# Reading the interface between a minibinder and a FeoA domain

The starting design was a 92-residue helical minibinder set against a FeoA domain protein from Planctomycetaceae.

Target sequence: MICPAPTVPLDMLRSGEAGQVTEILGDVGSVNRIEEMGLRRGTIIRVLQSGSPLILAHGNHRLCFRPEPSTTVLVDLIPGEPAPMRDSSPSTFA

Starting binder: NKLSKRDLMTAAYHMAALAEIIKRGLLEEYKEELENLYNILESYVKESKIAQKEAKKARKKLKNMKISRKQAKRVLKRARKAVEYLNYIANQ

In silico complex, binder last:
């Protein structure tokens, strides 16, 4: 019950899971690019679609993030986040 | 020893990061705590060959990265939480 939230690599989160960014490791240029996308320390994200690319929710915004082997984004797992109710209608844009 | 793959991979990352911080001497005032946390994480990682390989890869990756003192303090904070979590699971 009082167990602290585990810190995991972002690309290990499954769809519906959320986390708070705790660390971004990599060369300075790559870290700066990731932070400029909005994935900075303290940011809360939820995985909408796992894979490559990851589709992430940040507040009311969506981010398309491609994991890179040269960088590591760590997040504290946030338990119990509700699944998004208003995902884009599946393939209705045809 | 019933840790999930994700738990073991997380332990491997923190073990590797602590090892690099210790080697660089970044947080000398915390050296004893860093070594204690490292040893605990190593005890979990050594139970899995996959986690051991991942820790070696993470260590090599970290050698090429700049790690500021602020980042090192954050790693220490997260390593404490990771160890508390792993010890909790192991004592279930």
């Amino acid at each position: 019950m009082i167990c602290p939230a585990p810190t995991v690599p972002l690309d290990m989160l499954r769809s519906g899971e959320a986390g708070q960014v705790t660390e971004i490791l990599g060369d300075v240029g790559s870290v700066n690019r990731i932070e400029e996308m909005g994935l900075r320390r303290g940011t809360i994200i939820r995985v909408l679609q796992s894979g490559s690319p990851l589709i992430l929710a940040h507040g009311n915004h969506r981010l398309c993030f491609r994991p890179e082997p040269s960088t590591t984004v760590l997040v504290d797992l946030i338990p119990g986040e509700p699944a998004p109710m208003r995902d884009s209608s599946p393939s209705t844009f045809a | 020893n019933k840790l999930s793959k994700r738990d073991l991979m997380t332990a491997a990352y923190h073990m590797a990061a602590l090892a690099e911080i210790i080697k660089r001497g970044l947080l000398e005032e915390y050296k004893e705590e860093l070594e204690n946390l490292y040893n605990i994480l190593e005890s979990y990682v050594k139970e899995s060959k996959i986690a051991q390989k991942e820790a070696k890869k993470a260590r090599k990756k970290l050698k090429n990265m700049k790690i500021s003192r602020k980042q090192a303090k954050r790693v220490l904070k997260r390593a404490r939480k990771a160890v508390e979590y792993l010890n909790y699971i192991a004592n279930q």

The binder's helix 1 lay against target T7, P9, M12 and T72, and its R6 formed a salt bridge with target E17. Binder K61 in helix 3 met target P69, T71 and T72, while M65 in the following loop covered target L25 and G26. Helix 4 stretched from target E23 to the target's proline-rich N-terminal loop.

The structures were modeled, not measured, so every effect on binding should be read as a prediction. Each candidate was built from and compared with the reference, meaning the best design up to that point.

## 1. Y85V

Y85V, in helix 4, was predicted to be severely damaging. The tyrosine had rested against target C3 and P6, and with valine the binder could not be placed reliably. An aromatic ring suits a proline surface, and valine probably lacked the reach to replace it.

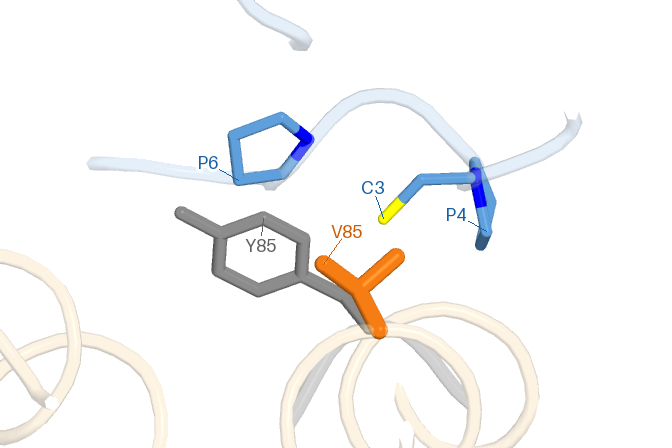
Y85V overlaid on the earlier pose, with the old side chain gray, the new one orange, and target C3, P4 and P6 blue. In every panel, a dashed line is a polar contact in that particular model; the text counts only contacts that most of the models share.

## 2. Q71N

Predicted affinity fell sharply with Q71N, also in helix 4. Glutamine had lain against target E23, whereas the asparagine candidate had no dependable binding mode. Both residues carry an amide, which suggests that length mattered here.

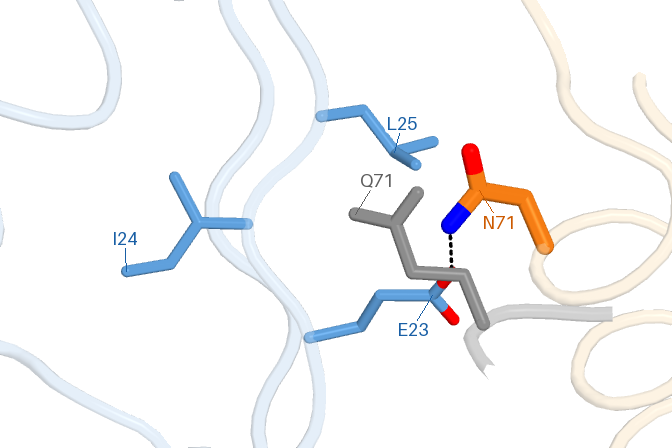
Q71N beside target E23, I24 and L25.

## 3. V45I

The helix 2 substitution V45I was predicted to be advantageous and entered the reference. Neither residue touched the target consistently. Elsewhere, binder T10 gained contact with target P6, while binder R78 and Y85 left target T22 and C3, respectively. These changes do not clearly explain the gain, though isoleucine may have improved the binder's internal packing.

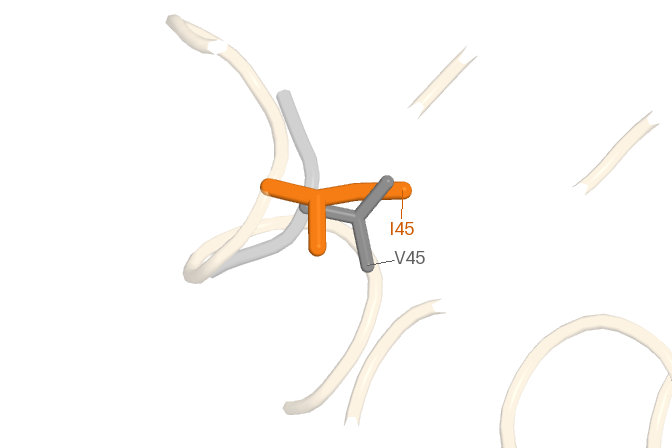
V45I, with the old binder overlaid on the new pose and no target residue close enough to show.

## 4. K61L and R74Q

The candidate carrying K61L and R74Q was predicted to bind worse. Binder K61 had hydrogen-bonded to target T72 and the backbone of target E68 and T71, whereas leucine leaned on target L25. Binder R74 had formed a salt bridge with target E23, and glutamine found no lasting contact. The pose also shifted. Losing either set of polar interactions could account for the result.

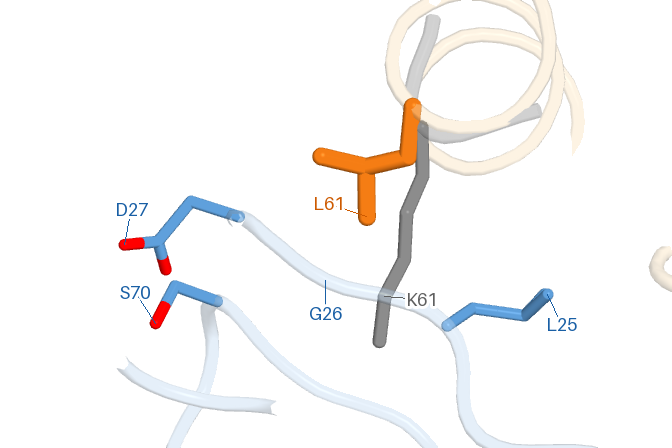
K61L near target L25, G26, D27 and S70, with the old binder overlaid on the new pose.

## 5. T10V

With T10V in helix 1, predicted affinity rose, and the candidate became the reference. Threonine had sat against target P6 and V8, while valine only grazed these and target M12. Replacing a hydroxyl with a methyl may have suited this nonpolar patch. New contacts elsewhere, including binder Q71 against target L25, may also have helped.

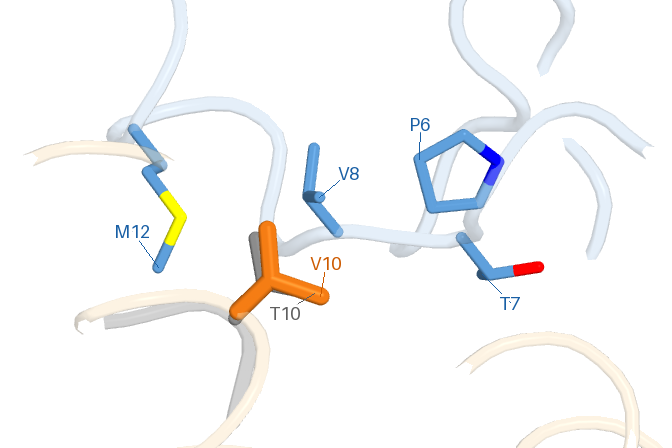
T10V among target P6, T7, V8 and M12.

## 6. H14Y and E84K

Together, H14Y and E84K had a positive predicted effect, and both were carried forward. Tyrosine kept histidine's hydrogen bond to the backbone of target T7, and binder position 84 moved from target P4 to C3. Binder V10 also settled against target P6 and V8. Helix 1 may have been better seated, but neither substitution can be credited alone.

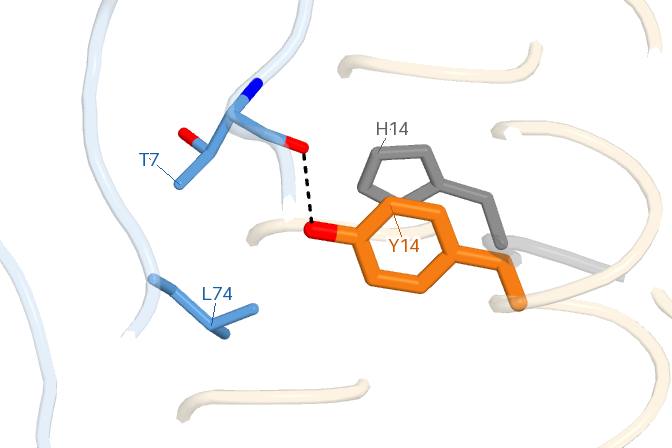
H14Y beside target T7 and L74.

## 7. R78A and K84G

R78A and K84G were predicted to be tolerated, with no clear gain, so the reference stood. Alanine still reached target T7 as arginine had, while glycine kept only a trace of lysine's contact with target C3. Neither long, charged side chain in helix 4 appeared essential.

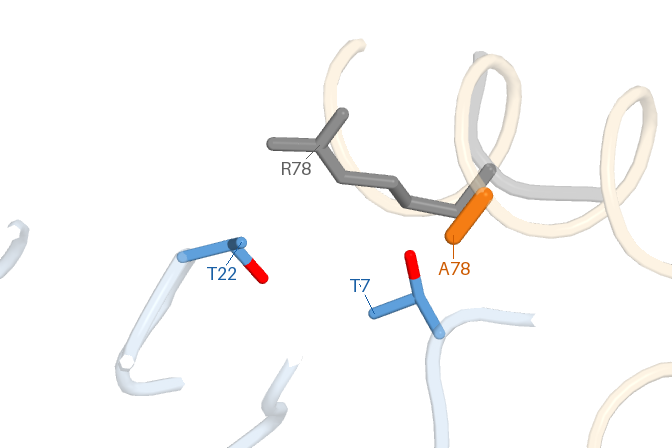
R78A next to target T7 and T22.

## 8. M65H, K66R and A82G

Combining M65H and K66R in the loop with A82G in helix 4 greatly decreased predicted affinity. Histidine retained methionine's contacts with target L25 and T71, but arginine lost lysine's contact with target D27, and glycine gave up alanine's light touch on target P6. Binder Q71 also lost its hydrogen bond to the backbone of target G26. A disturbed loop or a helix loosened by glycine could have been responsible.

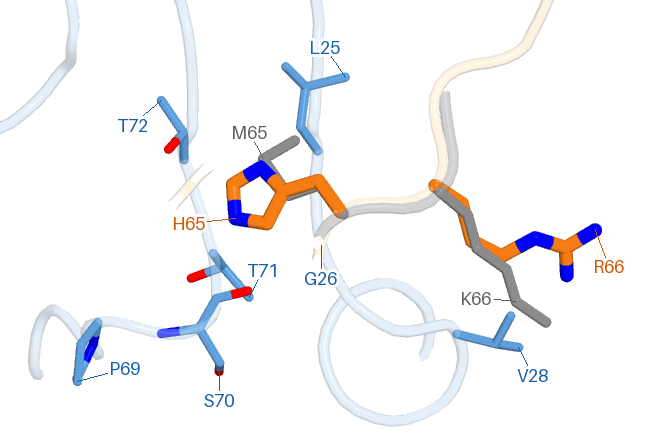
M65H and K66R near target L25, G26, V28 and P69 through T72, with the old binder overlaid on the new pose.

## 9. K2E, Y13F and R78K

The candidate with K2E, Y13F and R78K was predicted to bind better and took over as the reference. Binder position 2 had no regular target contact before or after. Phenylalanine kept tyrosine's place against target P9, T72 and L74, suggesting that the hydroxyl was dispensable. Where arginine had met target T7, lysine also reached target T22 and L74. That broader fit may have helped, although the substitutions were not tested separately.

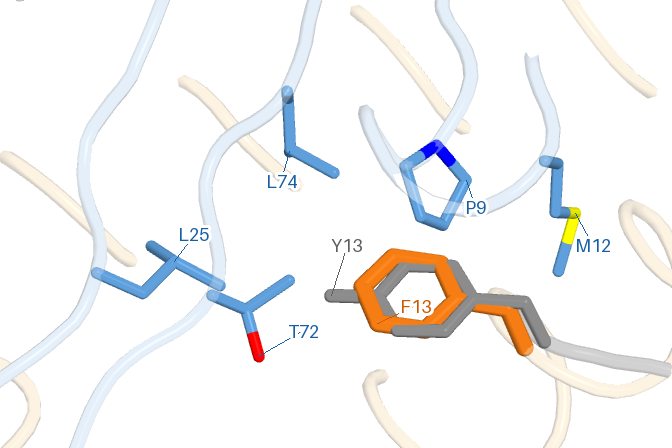
Y13F among target P9, M12, L25, T72 and L74.

## 10. M65K and Y88W

The predicted effect of M65K with Y88W was strongly negative. Lysine touched the same target residues as methionine, while tryptophan in helix 4 kept target C3 but lost target M1. Binder K61 and Q71 lost hydrogen bonds to the backbone of target E68 and G26, respectively. A charge beside nonpolar target L25 may have unsettled this region, though the tryptophan could share the blame.

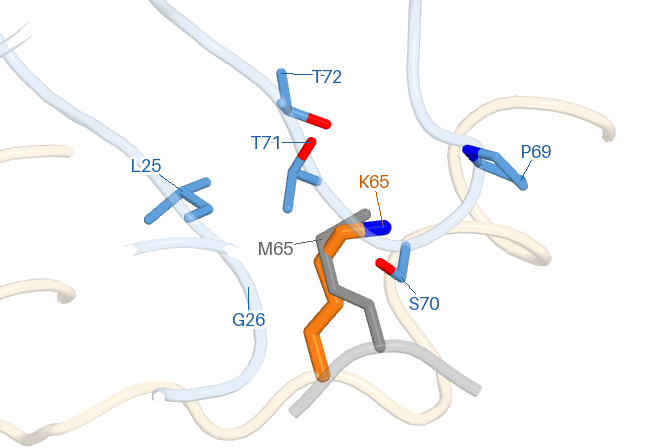
M65K near target L25, G26 and P69 through T72.

## 11. Y14I and K81R

Y14I paired with K81R was predicted to bind far worse. Isoleucine cannot hydrogen-bond through its side chain, and tyrosine's link to the backbone of target T7 disappeared. Arginine preserved lysine's salt bridge with target D76 but not its contact with target P6. Either loss may have mattered.

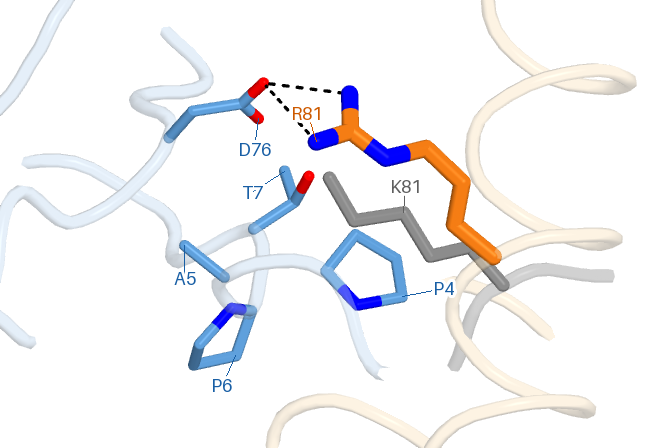
K81R beside target P4 through T7 and D76.

## 12. F13M, Y14R and K84M

Introducing F13M, Y14R and K84M was predicted to be highly damaging, and no reliable complex emerged. In the reference, binder F13 had covered target P9, T72 and L74, binder Y14 had bonded to target T7, and binder K84 had only brushed target C3. Since glycine at position 84 was tolerated in candidate 7, removing the helix 1 aromatic rings seems the likelier cause.

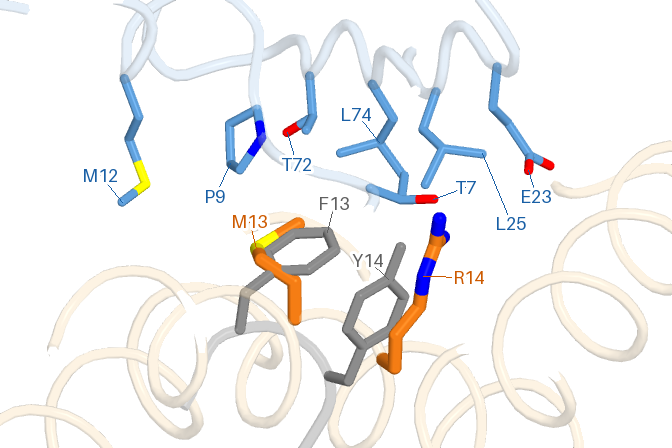
F13M and Y14R with nearby target residues, including T7, P9, T72 and L74.

## 13. A82M

A82M, in helix 4, left predicted affinity about level and was not kept. Methionine made fuller contact with target P6 than alanine had, but binder V10 lost that proline and picked up target P9. The changes may simply have offset one another.

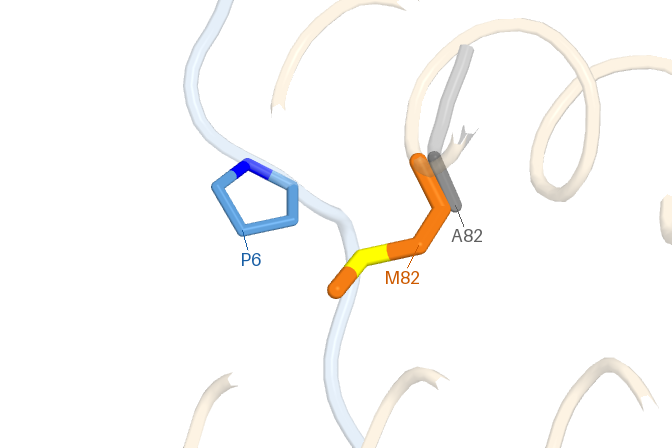
A82M next to target P6.

## 14. A82W

Predicted affinity decreased with A82W. Tryptophan reached target P6 and V8, but binder V10 and K81 both lost target P6, and the salt bridge from binder K81 to target D76 broke. The bulky indole probably crowded out useful neighbors.

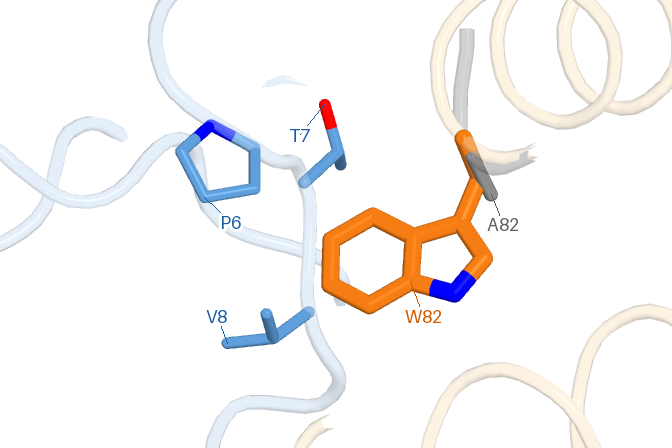
A82W beside target P6, T7 and V8.

## 15. M9L and A82F

For M9L with A82F, the predicted effect was neutral, leaving the reference unchanged. Leucine in helix 1 took over methionine's contact with target M12. Phenylalanine lay against target P6, while binder V10 and K81 lost touch with it. Added bulk at position 82 again seemed to trade old contacts for new ones.

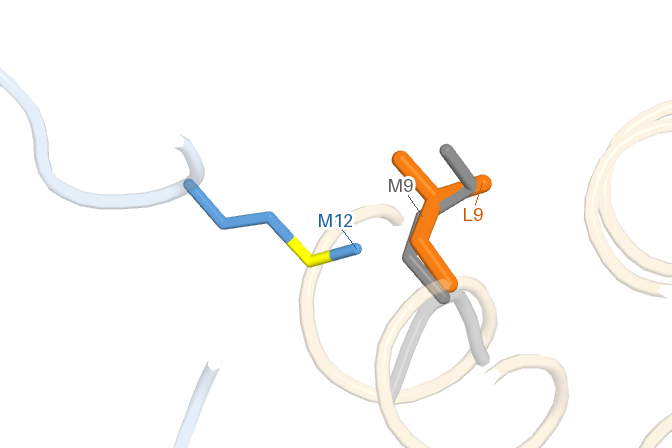
M9L next to target M12.

## 16. R6H and F13M

R6H and F13M, both in helix 1, made predicted affinity fall steeply, and the binder's placement became uncertain. Binder R6 had supplied a salt bridge to target E17 and a hydrogen bond to the backbone of target M12, despite lying near positive target R14. Histidine is shorter and mostly neutral, and methionine lacks the flat ring that had faced target P9. F13M also appeared in candidate 12, which makes it a suspect, but it was never tried alone.

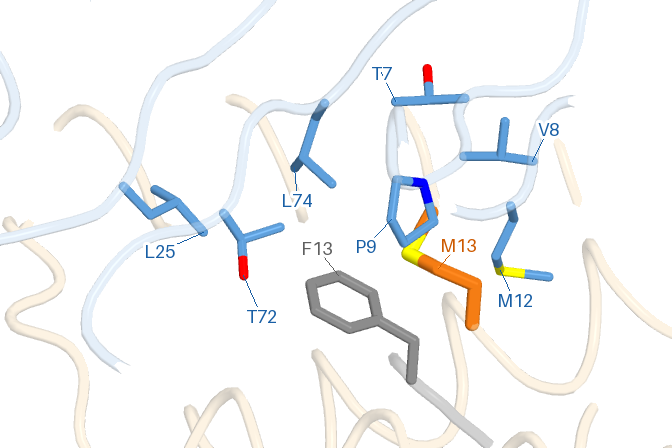
F13M with surrounding target residues, including P9, M12, T72 and L74.

## 17. E54R and Q71A

The E54R and Q71A candidate was predicted to bind worse. In helix 3, glutamate had only skimmed target M12, and arginine formed a salt bridge with target D11. Alanine, however, lost glutamine's hydrogen bonds to the backbone of target I24 and G26, and most of its contact with target L25. Those losses probably outweighed the new charge pair, consistent with the sensitivity to Q71N.

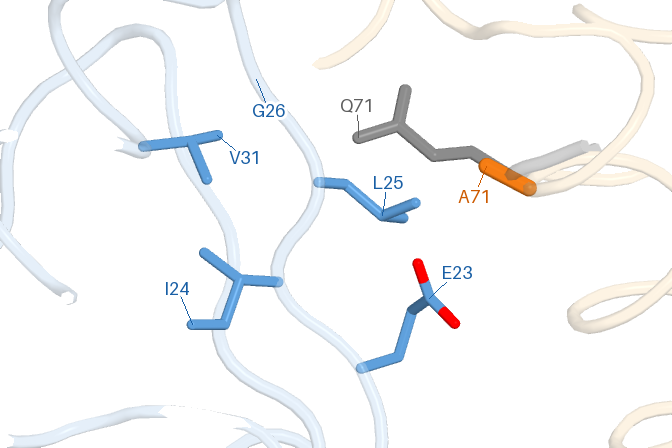
Q71A near target E23 through G26 and V31.

## 18. V10A

V10A was predicted to be tolerated, without enough change to replace the reference. Alanine kept valine's contact with target P6 but not V8, while binder Y14 gained contact with target T7. Small adjustments nearby may have compensated for the shorter side chain.

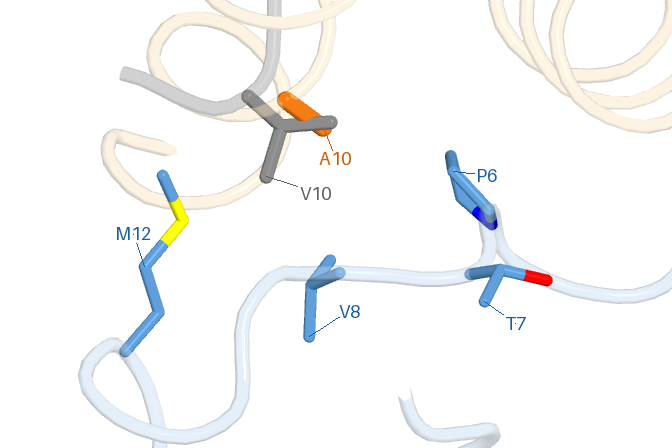
V10A among target P6, T7, V8 and M12.

## The resulting design

Candidate 9 was the best overall and was predicted to bind far better than the starting design. It carried K2E, T10V, Y13F, H14Y, V45I, R78K and E84K, and its interface was modeled with confidence.

Final binder: NELSKRDLMVAAFYMAALAEIIKRGLLEEYKEELENLYNILESYIKESKIAQKEAKKARKKLKNMKISRKQAKRVLKKARKAVKYLNYIANQ

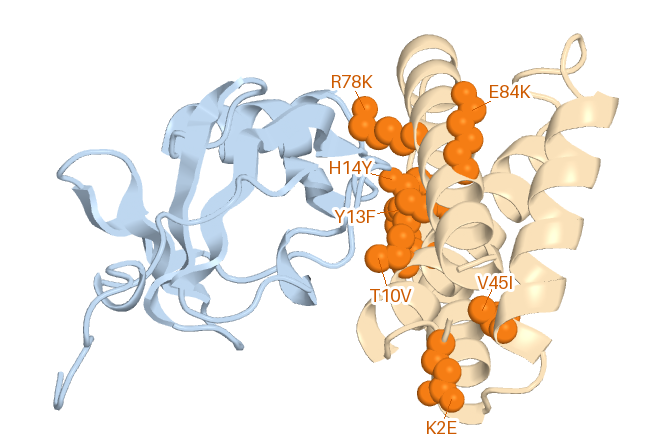
The whole final complex, with the target pale blue, the binder pale orange and side chains that differ from the start as orange spheres.

## What this target wants from a binder

Along binder helix 1, the predictions favor a small nonpolar residue at 10 beside target P6, an aromatic ring at 13 over target P9, T72 and L74, and tyrosine at 14 bonding to the backbone of target T7. They also favor keeping arginine at 6 opposite target E17. The evidence for 6, 13 and 14 comes from combined substitutions.

The clearest evidence for what to keep lies in helix 4, where shortening either Q71 or Y85 alone was predicted to be very damaging. Position 71 appears to need glutamine's reach to the backbone of target I24 and G26, and position 85 a broad side chain against target P6. With less certainty, the predictions favor binder K61 bonding to the backbone of target E68 and T71, nonpolar binder M65 over target L25, and binder R74 and K81 pairing with target E23 and D76. Away from the interface, they favor isoleucine over valine at 45.

The changes to avoid, by these predictions, are removing the aromatic rings that face target prolines, giving up hydrogen bonds to the target backbone, and placing tryptophan at 82. A larger side chain there offered no predicted benefit when its neighbors lost contacts in exchange.